Scientist: A tryptophan on a loop stands out at this site on our target, quinoprotein amine dehydrogenase. The binder is a 77-residue minibinder that meets it with two helices.

The target sequence is: MKIYAYILIVLSGVLTAQCSKVTLDEICGYPSAPGGGNGEGEGNGDYNSYWYYSYEAAQLIDAETLGMETAEDFTPYTVVHLGDTLFIANIGKAGSSLLLFSIKKGERLGTLQSWQHDGGEKSFGSQIEAIVPSGNRLYVTERQSRIHVFRLPELSYLTCIGNGQWSGPVFQAQAMTVKDGLIFARDKNGMVSIYKEEDATPENYQKVNRYRRASGNGSPGNNGFASHSMQPDAEGHLLLTDYEGKKIRVLDPALVNDDMANDASIDLDDLSLSPGFKPKTLALCGDRWYATGDNDAINIYERQSNEWSKKIKTVKGYAFSQPARIYAQNDSVLWVSDTHSSKRTLVKMLVHKGEIRE

The starting binder is: MKKKKIDPKILAEALEKQDAINEKYQKIFPKKQAELEKAKAEDSEKVPEVFKQVNEVLDNQEKELIELWKEFNEKTK

Computed backbone of the complex, before any changes:
């Protein structure tokens, strides 16, 4: 009897530089906020002062750097971190897997591809969508209407929420978060299903079936259905990308009635210099929001002004082709998954913020 | 942003269509899942193809749901 929980692989001393481009002429500088106030050394007329941002690809992770046989063996998707461990959803040509990567060491730690459960080998039956660490648990959603629950740090399998059917407790959760002991899962019908985090036993997650609709009559309001990203902001609201609606929906998790479908939102067409952008994932990084979606660029929004937007296709050391997912490790580091067949690259992107006085 | 009052008849029709789409794929998807599980159990060279087909079924369902809600949004503009 073989038991597959996870394999921790230490790849010592085998990393090659994948980016040969080191010129500064590809750095894009963007204002962080409109200048013009006297608080920034401009009010007396002696000089102008403004913030600029520049971006740099500090690391490229692809099939070659991971020691895989072909480029198609690795297509990075959802990425999150916990401490020094980066969890990378790999679409993979033969099925989904969860790669573990040491941020500090820059090396692969292992891969979770299958596990033993109920007397049989199990694996992801569809594409992984969300990955959410919470306490000693890792929640992993897949398109087959399941939320898998693994115990951290060893990634032993505990149970799943849902039975793989659309009529079950979970329907194709594309986005998920955990806040204040509650699991919030946004499904393809536009509902937000809410579960209590229970003790990590097989029976407890199967018993929690608490639903909240996004709108009073089951309607998600004016949205295009698809939401691939859900995360809390600093004010305790949940931010959901509304792909077809071209907006970021803002939900107050304390509202558990019809007002959870509330129309609080930020219309990206009103803020964009390139209207028509459909957001898929969102990362909050410092003073800016970084969104990926239906084009070949990262769309950048200045939260404080709500009137600035930019897009970047090229940073120092990398040109994006299909930036499908973005994740903020901290206020200075973003991870961007480029899923284009000619790239299949996970990019560690540094965010440089500086002040320029003229 | 103002909260829009939605005609209950239009909403009911959209929800019936949503249920019909999901019911359609509830019949299709388990068959494709069974094919994938069989291919994996047999260690078949077809696993990559069947896995792609599973995700295509889910893509098609998503596409139909998106089109439904686009139609609904247009009717309730």
């Amino acid at each position: 009897m073989k038991i597959y929980a996870y394999i921790l692989i230490v790849l010592s001393g085998v990393l090659t530089a994948q980016c040969s481009k080191v010129t500064l002429d590809e750095i894009c500088g963007y204002p962080s906020a409109p200048g013009g106030g006297n608080g920034e050394g401009e009010g007396n007329g002696d000089y102008n002062s403004y913030w600029y941002y520049s971006y740099e690809a500090a690391q490229l992770i692809d099939a070659e750097t991971l020691g895989m046989e072909t480029a198609e063996d690795f297509t990075p998707y959802t990425v999150v971190h916990l401490g020094d461990t980066l969890f990378i959803a790999n679409i993979g040509k033969a099925g989904s897997s969860l790669l573990l990567f040491s941020i500090k060491k820059g090396e692969r730690l292992g891969t979770l591809q299958s596990w033993q459960h109920d007397g049989g080998e199990k694996s992801f039956g569809s594409q992984i969508e969300a990955i959410v660490p919470s306490g000693n648990r890792l929640y992993v959603t897949e398109r087959q209407s399941r939320i898998h629950v693994f115990r951290l740090p060893e990634l032993s399998y505990l149970t799943c929420i849902g039975n793989g059917q659309w009529s079950g407790p979970v329907f194709q959760a594309q986005a998920m978060t955990v806040k204040d002991g509650l699991i919030f899962a946004r499904d393809k019908n536009g509902m937000v299903s809410i579960y209590k985090e229970e003790d990590a036993t097989p029976e407890n997650y199967q018993k929690v079936n608490r639903y909240r609709r996004a709108s009073g009559n089951g309607s998600p309001g004016n949205n295009g259905f698809a939401s691939h990203s859900m995360q809390p902001d600093a004010e305790g609201h949940l931010l959901l990308t509304d792909y077809e609606g071209k907006k970021i929906r803002v939900l107050d998790p304390a509202l558990v009635n019809d007002d959870m479908a509330n129309d609080a939102s930020i219309d990206l067409d009103d803020l964009s210099l390139s209207p028509g952008f459909k957001p898929k994932t969102l990362a909050l990084c410092g003073d800016r929001w970084y969104a990926t979606g239906d084009n070949d660029a990262i769309n950048i929004y200045e939260r404080q002004s709500n009137e600035w937007s930019k897009k970047i296709k090229t940073v120092k050391g990398y040109a994006f082709s299909q930036p499908a997912r973005i994740y903020a490790q901290n206020d200075s580091v973003l991870w961007v998954s480029d899923t284009h067949s000619s790239k299949r690259t996970l990019v560690k992107m540094l965010v440089h913020k500086g002040e320029i006085r003229e | 942003m103002k909260k829009k009052k939605i005609d209950p008849k239009i909403l009911a029709e959209a929800l019936e269509k949503q249920d019909a789409i999901n019911e359609k794929y509830q019949k299709i998807f388990p068959k494709k899942q069974a094919e994938l599980e069989k291919a994996k159990a047999e260690d078949s060279e077809k696993v990559p193809e069947v896995f792609k087909q599973v995700n295509e079924v889910l893509d098609n369902q998503e596409k139909e749901l998106i089109e439904l809600w686009k139609e609904f949004n247009e009717k309730t503009k």

Colleague: That is the target's W166. All the structures and binding effects we discuss are computed, and none is measured. Each round makes a change in the best binder so far, the reference, and is judged against it.

Scientist: What does V to F at position 47 do?

Colleague: The predicted effect is positive, and F47 enters the reference. On helix 2, valine only grazes the target's A94, while phenylalanine rests against it. The larger side chain probably reaches this loop better, although the binder's K40 loses a hydrogen bond to the backbone of target F124.

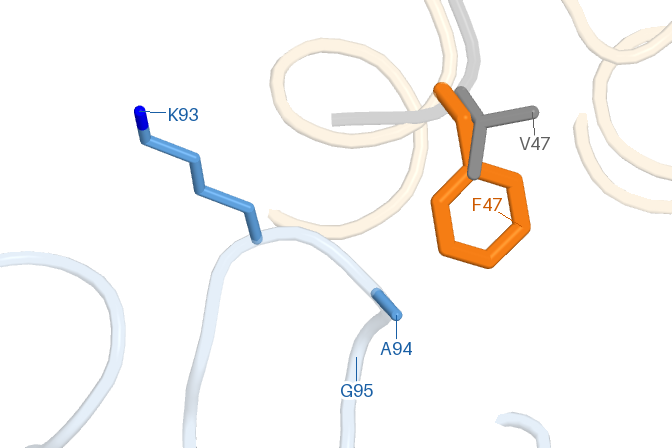
V to F at position 47, with the old side chain gray, the new one orange, and target K93, A94 and G95 blue. Each close-up shows one of several predicted models, with close polar atoms joined by dashes; the discussion ignores those that don't recur across predictions.

Scientist: And Q to G at position 26, in helix 1?

Colleague: It is computed to be neutral, so Q26 stays. Glutamine hydrogen-bonds to target Q165 and W166 and lies against the tryptophan, which glycine hardly reaches. Those bonds appear dispensable.

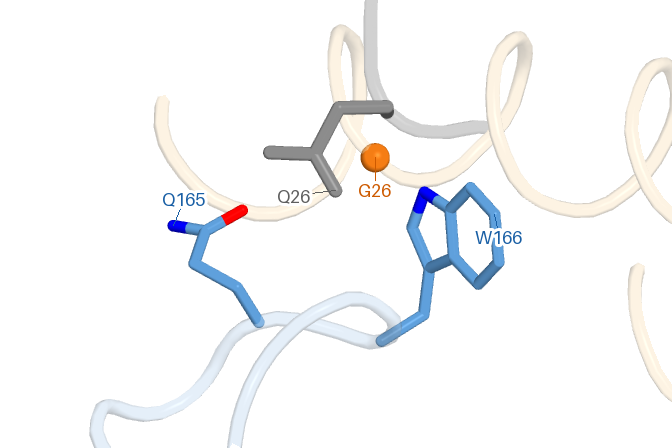
Q to G at position 26, beside target Q165 and W166.

Scientist: How does V to H at position 54 fare?

Colleague: The calculation disfavors it. This helix 2 valine just brushes target G125, whereas histidine hydrogen-bonds to target Q144. Elsewhere, binder E62 loses its bond to target Q174, and binder W69 its contact with target G221. A larger, polar group may fit poorly here.

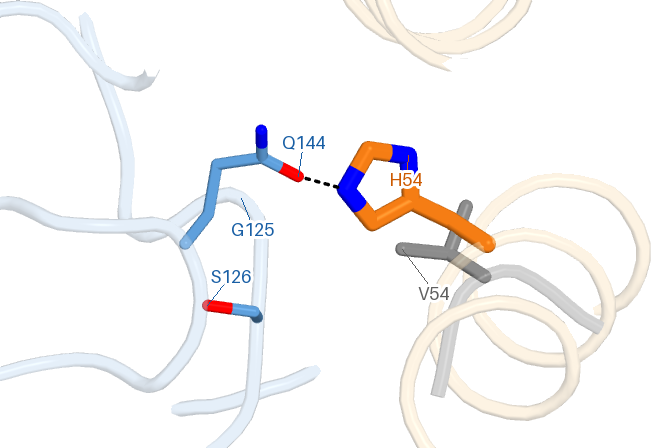
V to H at position 54, with target G125, S126 and Q144.

Scientist: What about K to H at position 4?

Colleague: Predicted binding is about the same, and the reference stands. This loop lysine skims target N217, and histidine finds no lasting partner, which suggests a peripheral position.

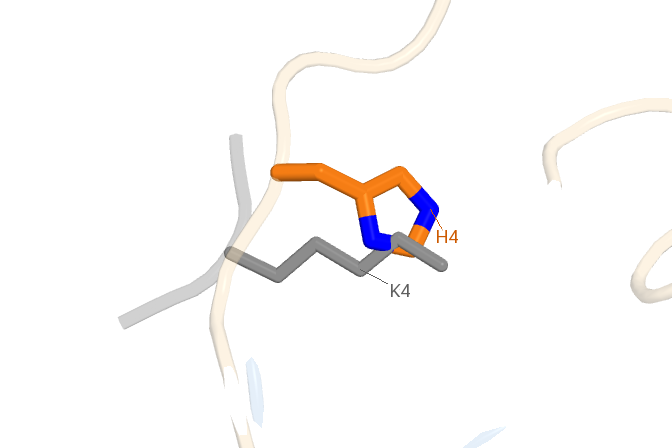
K to H at position 4, with no target residue near enough to draw.

Scientist: What comes of Q to I at position 26?

Colleague: It is predicted to destabilize the complex. Isoleucine still leans on target W166 but lacks glutamine's hydrogen bonds, and binder E62 loses its bond to target Q174. Since glycine gives up glutamine's bonds harmlessly, the likelier problem is isoleucine's branched shape beside the tryptophan.

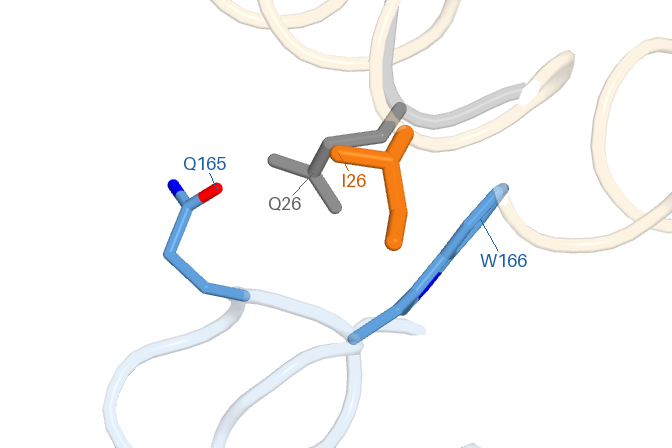
Q to I at position 26, beside target Q165 and W166.

Scientist: And F to Q at position 29, on helix 1?

Colleague: This is computed to be favorable, and Q29 is carried forward. Phenylalanine lies against target Q144, which glutamine scarcely meets. Binder N55 gains contact with target Q127, while binder Q26 loses a hydrogen bond to target W166. A polar residue may suit these surroundings better, but the contacts do not clearly explain the gain.

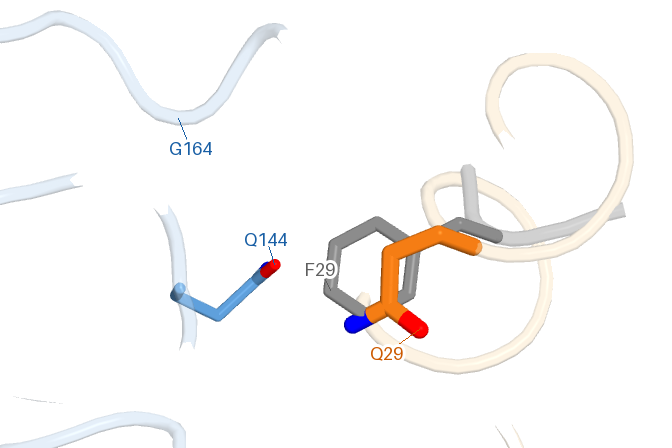
F to Q at position 29, with target Q144 and G164.

Scientist: What happens with I to V at position 66?

Colleague: The predicted effect is neutral, so I66 remains. Either side chain reaches from helix 2 to target E244, so isoleucine's extra carbon seems to add little.

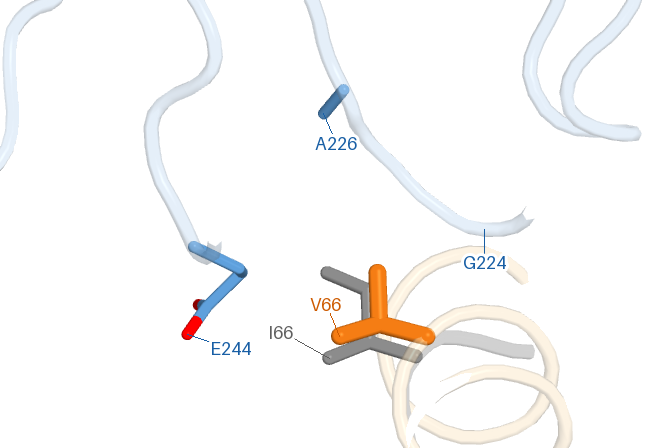
I to V at position 66, near target G224, A226 and E244.

Scientist: And P to E at position 48?

Colleague: The calculation favors neither, leaving proline in helix 2. Both residues sit against target K93, and glutamate forms no salt bridge despite the opposite charges. Binder N55 loses its contact with target Q127.

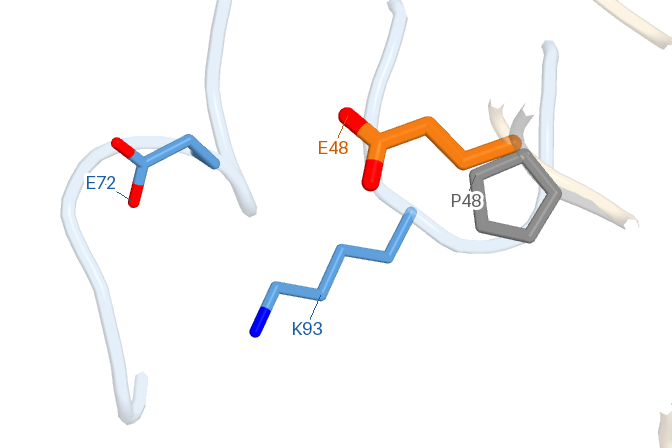
P to E at position 48, with target E72 and K93.

Scientist: How does the round with V to N at position 54 go?

Colleague: The predicted effect is strongly negative, and valine stays. Where valine lightly touches target G125 and S126, asparagine hydrogen-bonds to the target's G125 backbone and Q144. Other contacts shift, including loss of the bond from binder K40 to target S123. As with histidine, new hydrogen bonds may fail to repay the cost of taking a polar group out of water.

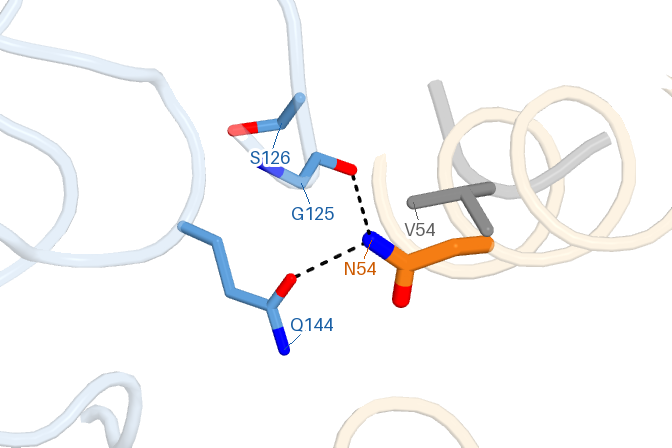
V to N at position 54, with target G125, S126 and Q144.

Scientist: What about L to F at position 58, also in helix 2?

Colleague: It is predicted to stabilize the complex, and F58 joins the reference. Leucine contacts only target R143. Phenylalanine spreads across the target's R143, Q144 and Q172, and its backbone hydrogen-bonds to target K188. A flat ring plausibly suits these long side chains with their planar ends. The binder's D19 and E23 also engage target W166, though its E62 loses a salt bridge with target K188.

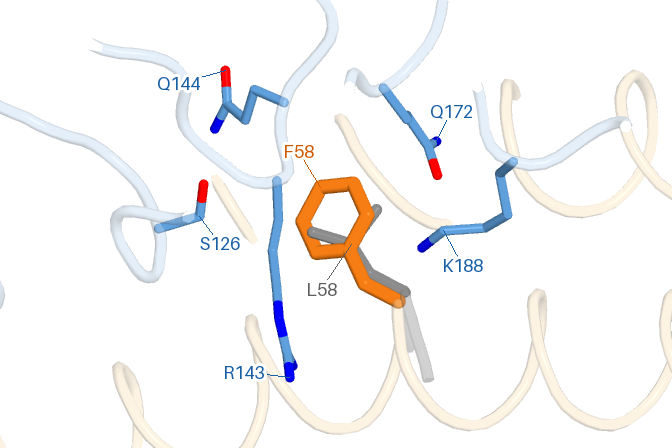
L to F at position 58, among target R143, Q144, Q172 and K188.

Scientist: And D to E at position 19?

Colleague: The computed result is level, so D19 is kept. Both acids lie against target W166 from helix 1. A salt bridge appears between binder K3 and target D267, without evident benefit.

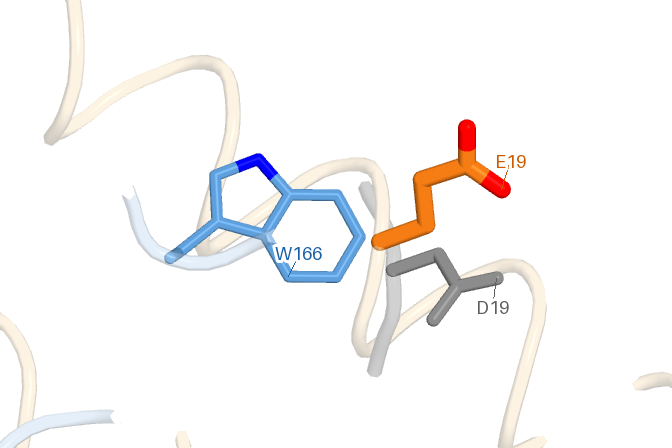
D to E at position 19, beside target W166.

Scientist: What does L to H at position 15 do?

Colleague: It is predicted to make little difference and is not adopted. This helix 1 leucine has no persistent target contact, and histidine only grazes target P220, probably too lightly to matter.

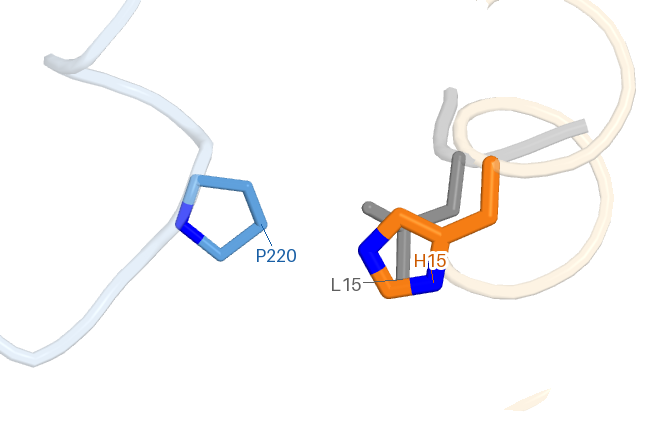
L to H at position 15, near target P220.

Scientist: How about F to Y at position 58?

Colleague: The calculation has no preference, so F58 stays. Tyrosine keeps phenylalanine's contacts and also reaches target S126. The shared ring seems to be what counts.

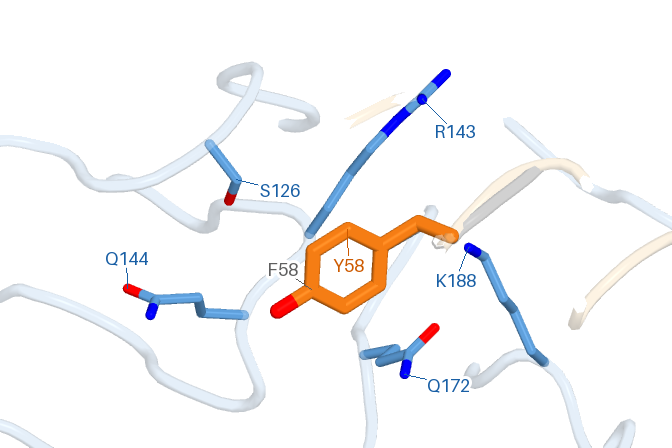
F to Y at position 58, among target S126, R143, Q144 and Q172.

Scientist: And F to D at position 58?

Colleague: That is computed to be unfavorable. Aspartate still touches target R143, keeps the backbone bond to target K188 and hydrogen-bonds to target Q172, but the ring's packing against the target's Q144 and Q172 is gone. A small acid apparently cannot replace that broad surface, even beside an arginine.

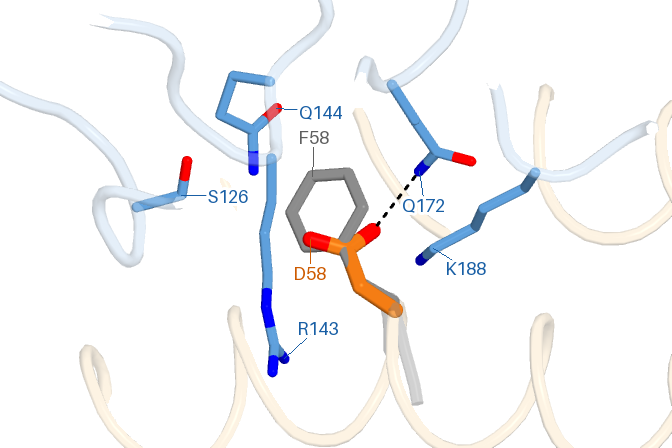
F to D at position 58, among target R143, Q144, Q172 and K188.

Scientist: What follows from Q to H at position 18, in helix 1?

Colleague: The predicted effect is neutral, and Q18 remains. Glutamine rests on target N189, while histidine hydrogen-bonds to it and contacts target F225. However, binder D19 and E23 lose interactions with target W166, and binder N22 with target F171, so gains and losses may cancel.

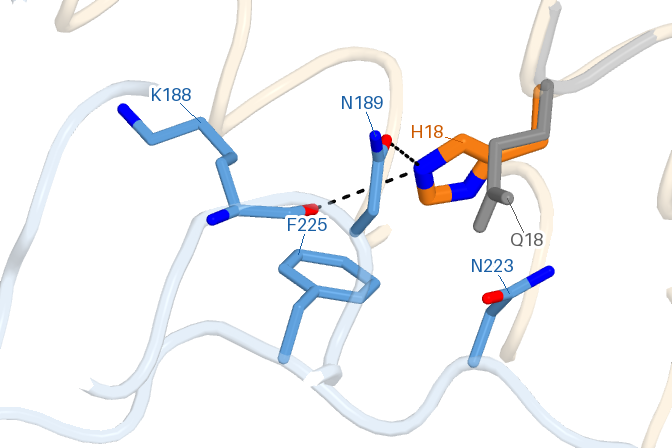
Q to H at position 18, with the old binder laid onto the new pose, near target N189 and F225.

Scientist: And K to I at position 70?

Colleague: Computed binding holds about steady, and the reference is unchanged. This helix 2 lysine forms a salt bridge with target E244, while isoleucine makes no stable contact. The bridge may be worth little, as is common for charge pairs exposed to water.

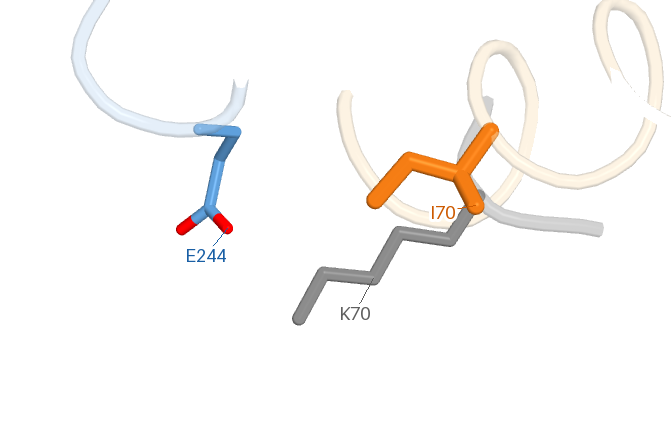
K to I at position 70, near target E244.

Scientist: What about L to N at position 36?

Colleague: It is disfavored by the calculation, so L36 stays. Leucine on helix 1 covers target G125, which asparagine hardly touches. Glycine leaves its backbone accessible, and a longer nonpolar side chain probably fits against it better. New contacts elsewhere, including binder F51 with that glycine, do not compensate.

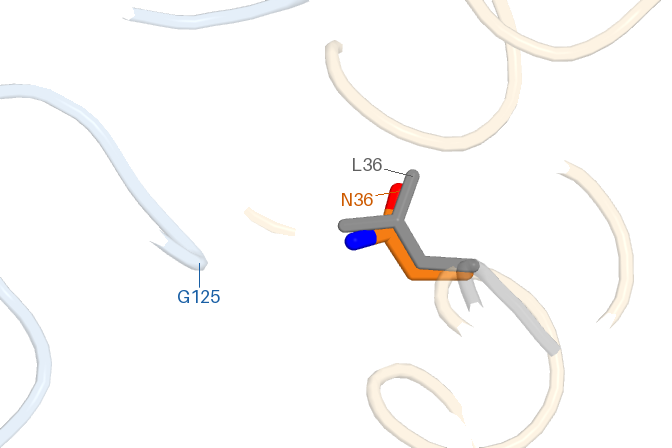
L to N at position 36, beside target G125.

Scientist: Which design is best overall?

Colleague: The one combining V to F at position 47, F to Q at position 29 and L to F at position 58. The calculation favors it by a wide margin over the start, and its interface is predicted with confidence.

Its sequence is: MKKKKIDPKILAEALEKQDAINEKYQKIQPKKQAELEKAKAEDSEKFPEVFKQVNEVFDNQEKELIELWKEFNEKTK

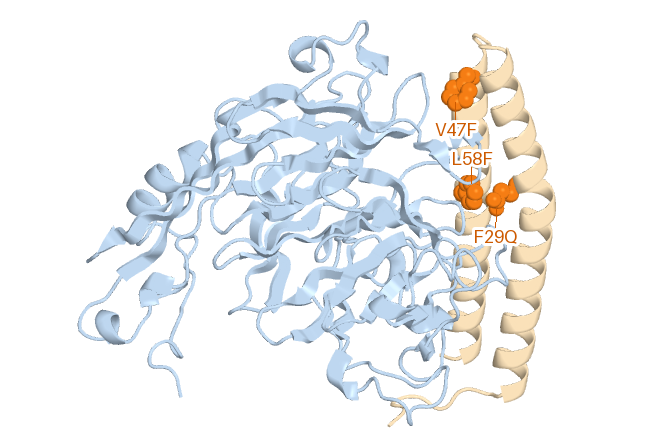
The whole final complex, with the target pale blue, the binder pale orange, and side chains that differ from the start as orange spheres.

Scientist: So what does this target want from a binder?

Colleague: The predictions favor aromatic rings at binder position 47, against the target's K93 to G95 loop, and at 58, where F or Y covers target R143, Q144 and Q172. They prefer glutamine to phenylalanine at 29, and nonpolar leucine at 36 and valine at 54.

In the model, binder D19, N22, E23 and Q26 surround target W166. Binder F51 meets target G95, S96 and S126, binder N55 and D59 hold target R143, and binder W69 lies on target F225, though of these positions only 19 and 26 are varied.

The changes at binder positions 4, 15, 18, 19, 48, 66 and 70 make little predicted difference. What the predictions advise against is isoleucine at 26, asparagine at 36, aspartate at 58, and histidine or asparagine at 54, even where such a residue offers a new hydrogen bond.